# Minibinder against the flagellar protein FlgN: mutation notes

The target was FlgN from an Acidobacteriota bacterium, a flagellar export chaperone. Its binding site posed a mixed chemical problem: a long helical surface where greasy side chains such as L31, F34, M63 and I108 lay among many charged ones, acidic and basic. A binder had to bury the greasy part without stranding its own charges or leaving the target's charges unanswered. Every structure and every outcome below was computed by a prediction model; none was measured in a laboratory.

Target sequence: MHMTKLDVKKMENVMDSAMVLKALERERSLLEEFIGLSEDQLIFMEDRNIDVMSLFERRADLMIELTAIEATLDTWIIQIRTDPSVTPEMMRELRAVSDEIVSMANHIVDIDEQTHAHLDMLKERAQNKLQEIERRA

Starting design, the first template: MDEFIDLYMEYFKLVIEYPKVFKKYLESDDEDADKLSKKLKKLRKKIKKVAEKILKKEEEDNL

Predicted starting complex, target first:
């Protein structure tokens, strides 16, 4: 079998589109873990029974990997739109994973809004307790 | 911790916008593709900047 220069280039392009899809699927997996950590963080703030610092450290590690994946997508994304080796099925998969990423990231924002509201409530309670202690002293 | 949550919310709002623009980019014609590609590059730069702010603050606060 003789491979031409065109055939080699076509194979490289298939690898690039598969790498973009794999990167997006990894991003989805990381966002799913991020959701779980964010939900745990919210629950744990209400219960006050847990090591919140380890949760922040784990979220930071996940964000490092998310940012690296997003940078990797940079190198591949420009080529994928016009790549003739990208099948309609691959395009549907890319759109479907992209939709999942949007949904998961929106979920994280919703959880963080709830966490912010809980933090505001805790600050108000602590400020009221501190003011009460200072008055009695 | 309020600043961390605000930074994470800013980060994920950008992460939300990126795939929305990416989908439009995949579906675009050649004229629109150039504008959308530039928008994707700008979003990526913003995402990186916010991520760097979060990581720097965590390092300073020992989180």

The 63-residue binder was modelled as two helices joined by a short loop. Helix 1 made most of the contacts. Its F12 sat against target residues L31, F34 and I108, its I5 met a patch around L119, and its K23 paired with D99. Helix 2 added a greasy edge (A51, I54, L55) against target M63, and its R44 paired with D74. Each mutant below was compared with the template of the moment, which changed only when a mutant was predicted to be better.

## 1. A51L

The mutation A51L, in helix 2 of the binder, came out behind in the prediction. In the template, the small A51 rested against target M63. With leucine there, the model settled on no reliable placement, so the new contacts could not be read. One possible reason is size: leucine is much bulkier than alanine and may not have fitted the space. The starting design stayed the template.

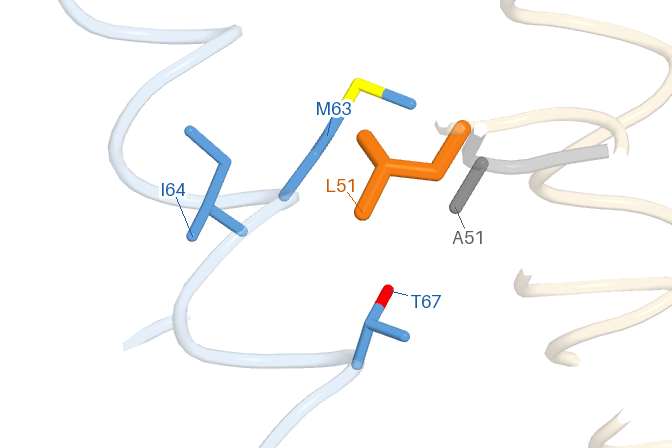
Close-up of A51L with target residues M63, I64 and T67; the old side chain is gray, the new one orange and the target's residues blue. Dashes in these pictures mark polar contacts in a single prediction; some don't hold up in repeat predictions, and the text doesn't count them.

## 2. K20H

K20H, in helix 1, was predicted to weaken binding. The template's K20 lay against target V102, a contact that the greasy stretch of a lysine side chain can make despite its charged tip. The histidine mutant gave no trustworthy pose. Histidine is shorter and lacks that flexible chain, which may have cost it the contact. The template was unchanged.

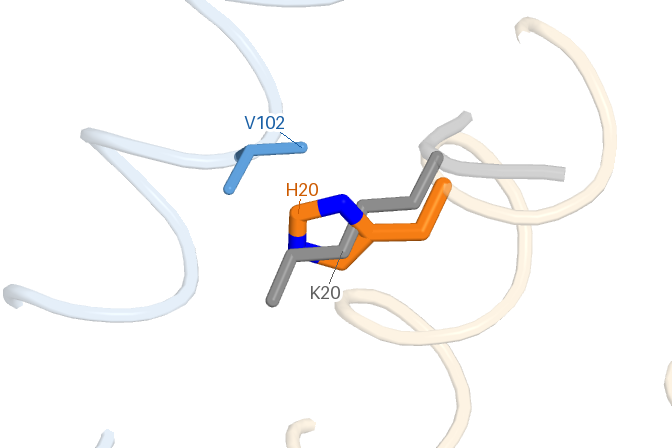
Close-up of K20H with target residue V102.

## 3. L26E

At the end of helix 1, L26E was computed to be unfavorable. L26 had packed against target M91, one greasy side chain on another. The model found no dependable arrangement for the mutant. Glutamate is charged and a poor partner for methionine, so the loss of greasy contact was the likeliest reason. Leucine was kept.

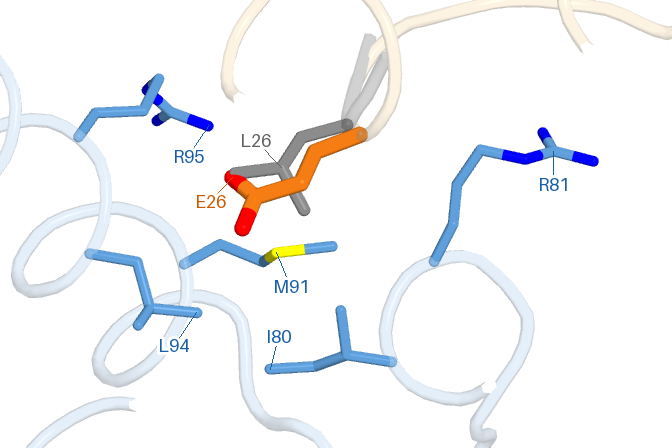
Close-up of L26E, laid onto the earlier design's pose, with target residues I80, R81, M91, L94 and R95.

## 4. M1Y

The mutation M1Y, at the binder's first residue, underperformed in silico. In the template, M1 reached target F56 and L119 from the loop ahead of helix 1. Once tyrosine replaced it, the pose was too uncertain to interpret. Tyrosine is aromatic and could in principle meet a greasy patch, but it is also larger, more rigid and more polar than methionine, which may have suited this spot less well. M1 remained in the template.

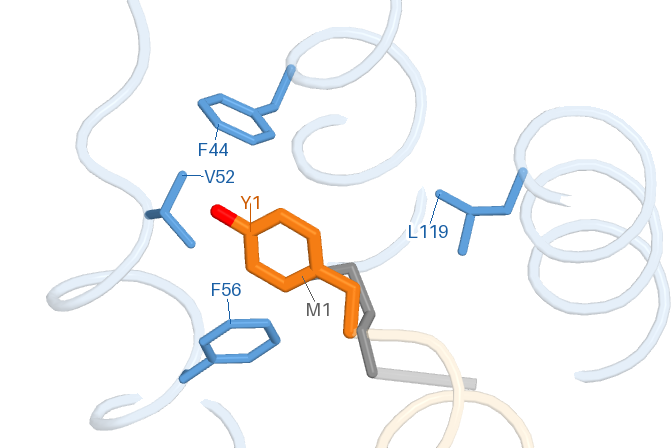
Close-up of M1Y with target residues F44, V52, F56 and L119.

## 5. D30Y

D30Y, near the start of helix 2, was predicted to destabilize the complex by a large margin. The template's D30 formed a salt bridge with target R81. Tyrosine carries no negative charge to offer that arginine, and the model no longer produced a reliable pose. Losing the charge pair was a plausible cause. The template kept its aspartate.

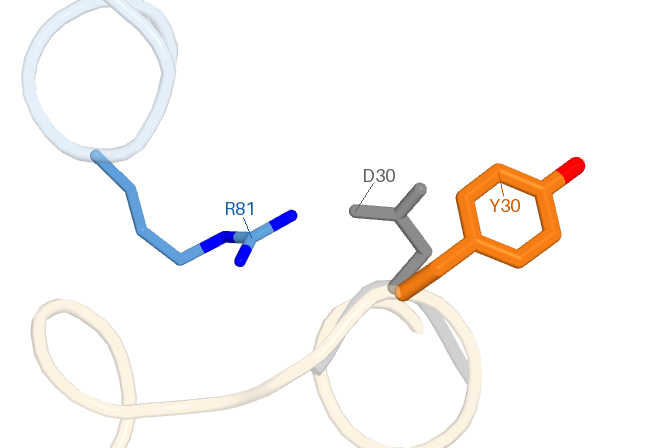
Close-up of D30Y, laid onto the earlier design's pose, with target residue R81.

## 6. F12Y

In the middle of helix 1, F12Y came out far behind in the prediction. F12 had been surrounded by target L31, F34 and I108, all greasy. Tyrosine keeps the aromatic ring and adds one polar hydroxyl group, yet the mutant had no pose worth reading. The hydroxyl was probably unwelcome in such greasy company. The template did not change.

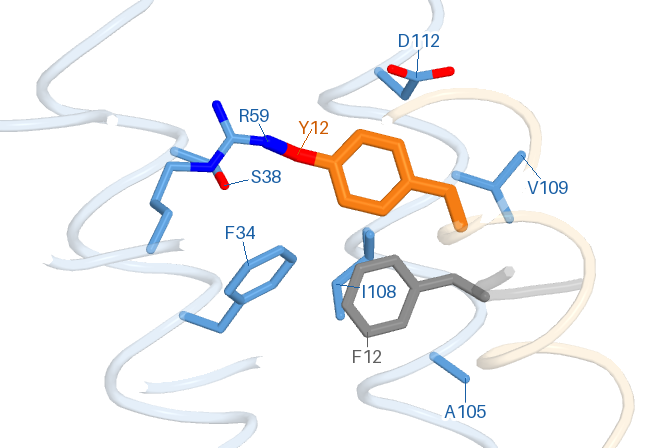
Close-up of F12Y with target residues F34, S38, R59, A105, I108, V109 and D112.

## 7. F12M

F12M tested the same position with a greasy side chain that has no ring. It, too, was computed to be strongly unfavorable. The contacts of F12 with target L31, F34 and I108 could not be compared with those of methionine, because the mutant's placement was not dependable. Methionine is greasy enough, so the missing aromatic ring was the more likely problem. Read with F12Y, this suggested a site that called for a ring with no polar group on it. Phenylalanine was retained.

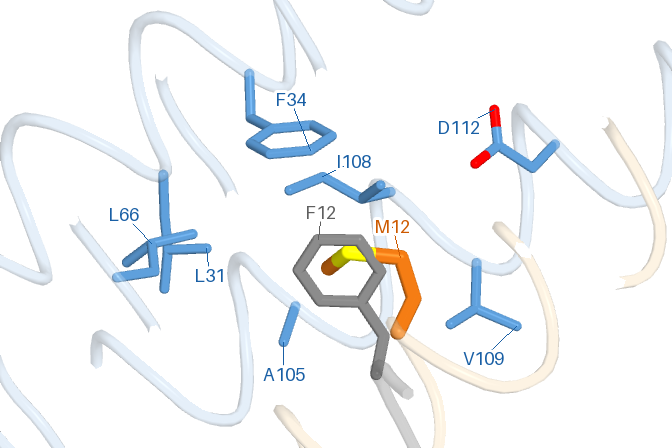
Close-up of F12M with target residues L31, F34, L66, A105, I108, V109 and D112.

## 8. E58P

The mutation E58P, near the end of helix 2, was predicted to weaken binding severely. E58 had made only marginal contact with target F56 and A60, so little was at stake at the interface itself. The mutant's pose was unreliable. Proline disfavors the interior of a helix, and damage to the binder's own fold may explain the result better than any lost contact. Glutamate stayed.

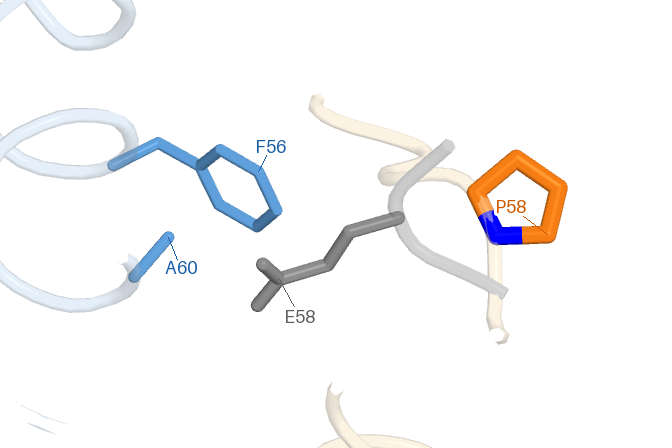
Close-up of E58P with target residues F56 and A60.

## 9. Y18K

Y18K, in helix 1, outperformed the template in silico by a wide margin. Y18 had packed against target I77. The new lysine instead formed a salt bridge with target E70, and elsewhere the binder's V15 came to rest on target A105. A positive charge suits this acidic neighborhood, which probably accounted for much of the gain, even though the aromatic contact was given up. Y18K was carried forward, and the template now had K18.

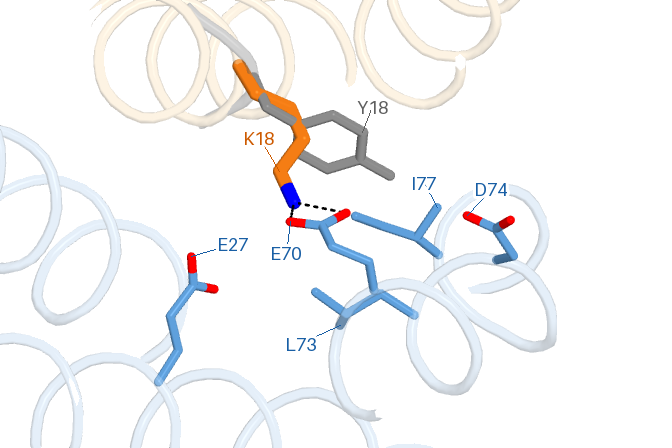
Close-up of Y18K with target residues E27, E70, L73, D74 and I77.

## 10. D6N

D6N, near the start of helix 1, made almost no difference to the predicted binding. D6 had formed a hydrogen bond with target H116, and N6 formed one too. Asparagine is close to aspartate in size and still polar, so the negative charge itself seemed to matter little here. With no clear advantage, the mutation was not adopted, and D6 stayed in the template.

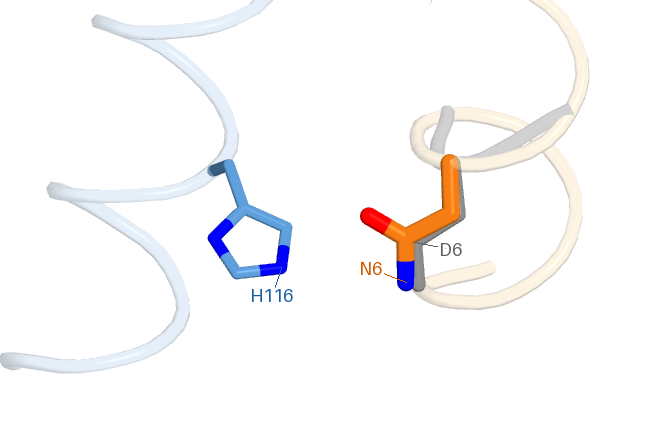
Close-up of D6N with target residue H116.

## 11. K20S

Position 20 was changed again, this time to serine, and K20S was predicted to weaken binding. The template's lysine packed on target V102, while the serine scarcely reached it. The binder's L40 gained a contact with target I78, but this did not make up the difference. Serine is small and polar, and its short reach was the likely weakness; histidine, also shorter than lysine, had fared badly too. K20 was kept.

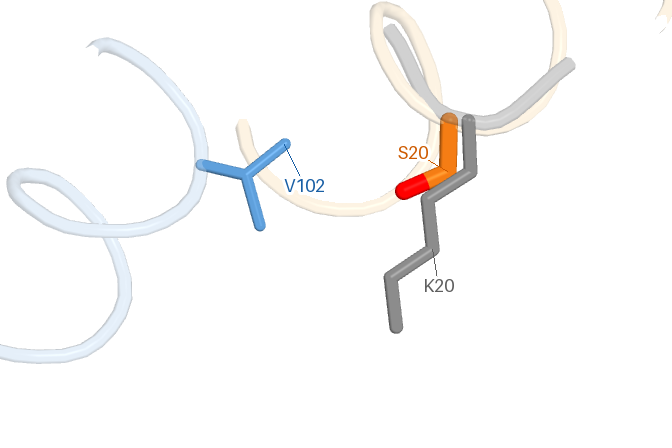
Close-up of K20S with target residue V102.

## 12. M9I

M9I, in helix 1, was predicted to strengthen binding. The direct contacts did not explain why: methionine and isoleucine both packed on target D112 and E113. The changes lay nearby. The binder's K13 gained a salt bridge with target E113, and its Y11 gained hydrogen bonds to T67 and to the backbone of M63. Against that, Y8 lost its contact with F34, V15 with A105 and F22 with I80. The new polar contacts may have outweighed the lost packing, though this remained a guess. The mutation was carried forward, so the template now held both K18 and I9.

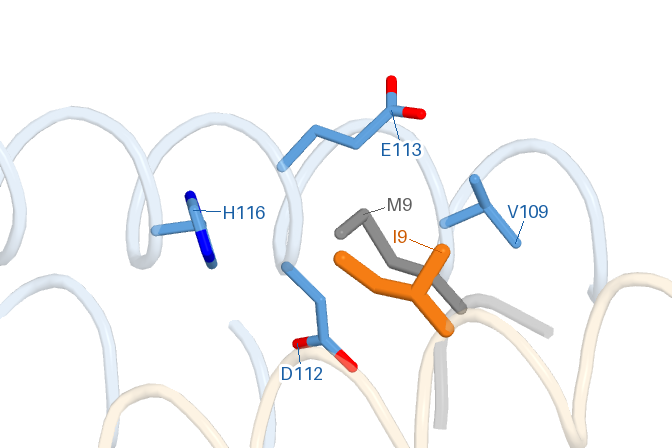
Close-up of M9I with target residues V109, D112, E113 and H116.

## 13. Y11F

The mutation Y11F, in helix 1, came out level with the template in the prediction. Y11 had packed on target M63 and L66 while its side chain made hydrogen bonds to T67 and to the backbone of M63 and T67. F11 kept the packing and lost all of those hydrogen bonds. Nearby, the binder's Y8 touched F34, F12 touched L66 and K48 touched T67, while A51 let go of T67. The retained ring, perhaps helped by these small gains, seemed to offset the missing hydroxyl. Y11 stayed in the template.

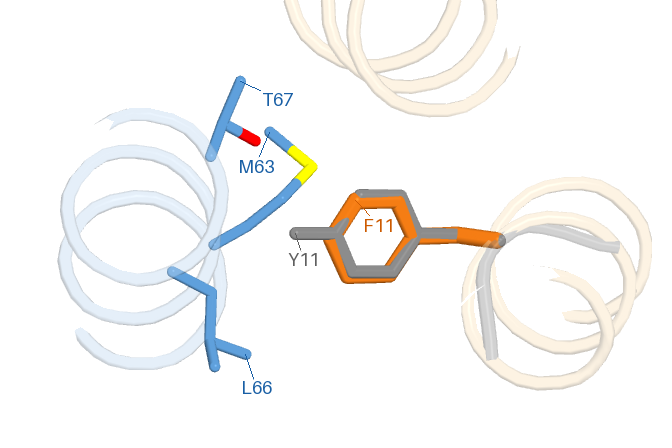
Close-up of Y11F with target residues M63, L66 and T67.

## 14. K23E

K23E, toward the end of helix 1, was computed to be unfavorable. K23 had packed on target S98 and D99 and formed a salt bridge with D99. The glutamate turned to target R95 and paired with that instead. Other contacts shifted as well: Y8 and L26 gained packing on F34 and R81, and the backbone of Y25 bonded to R81, but Y11 lost its hydrogen bonds to T67 and to the backbone of M63, and K18 lost one to the backbone of E70. One salt bridge had replaced another, so charge pairing alone did not settle the matter; a negative charge close to D99 may have been part of the cost. Lysine was kept.

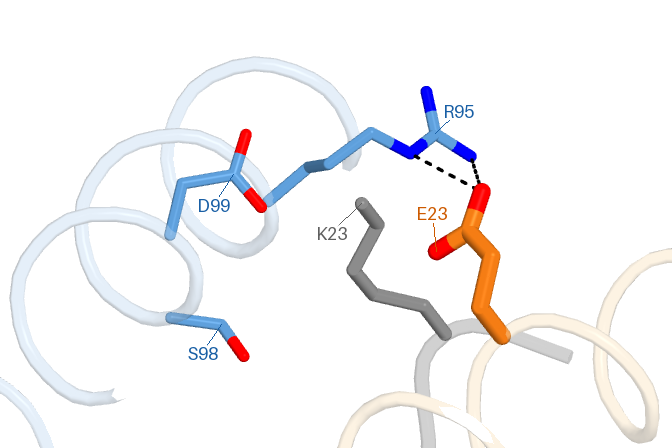
Close-up of K23E with target residues R95, S98 and D99.

## 15. Y11I

Y11I removed the ring that Y11F had kept, and it was predicted to destabilize the complex badly. The template's Y11 packed on target M63 and L66 and hydrogen-bonded around T67. For the isoleucine mutant, no arrangement was reliable enough to describe. Since phenylalanine had held level without the hydroxyl, the aromatic ring appeared to be what this position could not spare. The template was unchanged.

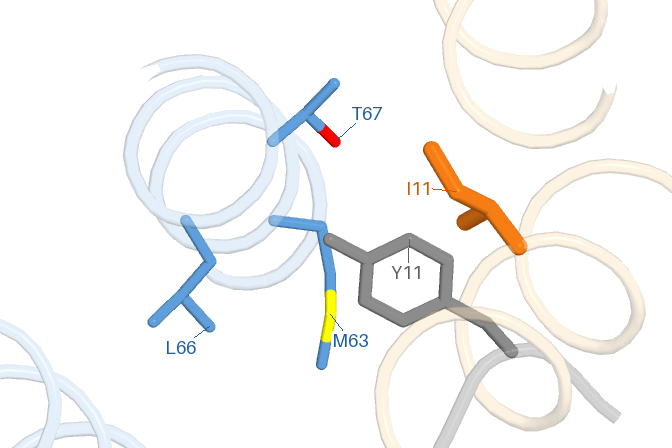
Close-up of Y11I with target residues M63, L66 and T67.

## 16. I54E

In helix 2, I54E underperformed in silico by a large margin. I54 had packed on target M63. The glutamate had only a faint contact with F56, and the neighboring L55 also lost its hold on M63, although Y8 gained one on F34. Putting a charge where a greasy side chain had met methionine was the probable fault. Isoleucine remained in the template.

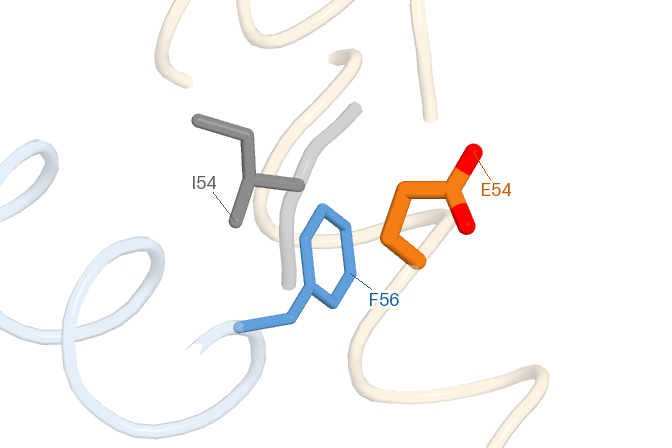
Close-up of I54E, with the old binder laid onto the new pose, and target residue F56.

## 17. P19H

P19H, in helix 1, was predicted to bind about as well as the template. Histidine kept the proline's packing on target S98, I101 and V102 and added hydrogen bonds to E27 and S98. The binder's K18 also gained a salt bridge with E27, Y8 touched F34 and F12 touched A105. In exchange, Y11 lost its hydrogen bonds to T67 and to the backbone of M63, and K18 lost its own to the backbone of E70. These gains and losses may have roughly cancelled. The mutation was not adopted.

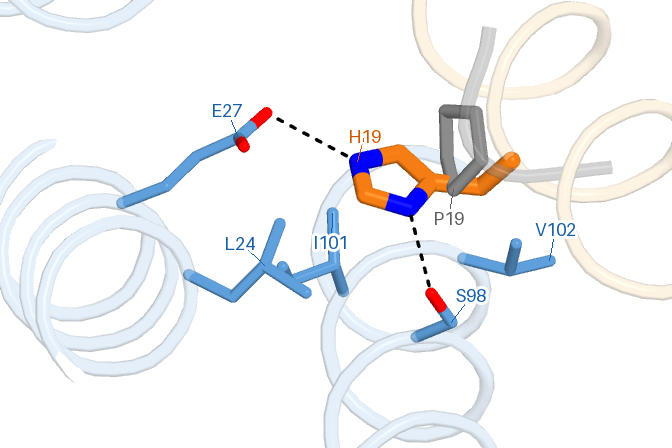
Close-up of P19H with target residues L24, E27, S98, I101 and V102.

## The final design

The best design overall was the starting sequence with Y18K and M9I together, and it was predicted to bind far better than the start.

Final design: MDEFIDLYIEYFKLVIEKPKVFKKYLESDDEDADKLSKKLKKLRKKIKKVAEKILKKEEEDNL

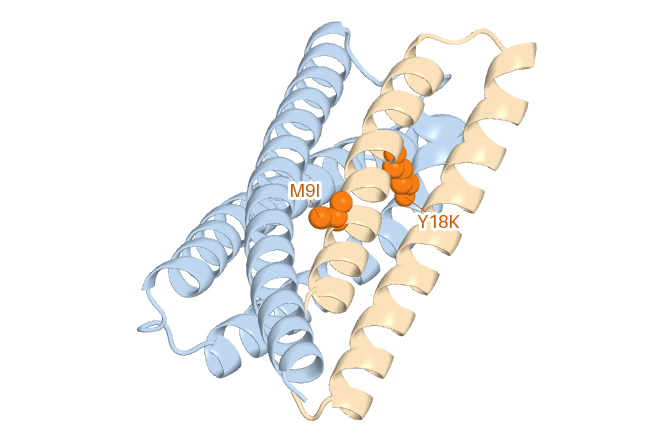
The whole final complex, with the target in pale blue, the binder in pale orange and the side chains that differ from the start as orange spheres.

## What this target wants from a binder

The predictions favored a greasy, partly aromatic core in helix 1. Position 12 needed phenylalanine against target L31, F34 and I108, since both an added hydroxyl and a ringless side chain did badly. Position 11 needed an aromatic ring on M63 and L66, with the hydroxyl optional. Leucine at 26, against M91, and isoleucine at 54, against M63, were best left greasy, because glutamate failed at both.

Around that core, the predictions favored charges matched to the target's. Lysine at 18, facing E70 and D74, was the clearest gain. Lysine at 23 suited D99 better than glutamate did, and aspartate at 30 suited R81 better than tyrosine did. At 20, a long lysine beside V102 was preferred to histidine or serine. Isoleucine at 9 helped, for reasons the contacts only partly showed.

Some positions were more forgiving: 6 accepted asparagine near H116, and 19 accepted histidine near S98. What the predictions advised against was extra bulk at 51, tyrosine at 1, proline at 58 near the end of helix 2, and charges placed against the target's greasy residues. Most of these warnings rested on a single mutant each, and many of the failed mutants had no reliable pose, so their explanations remain tentative.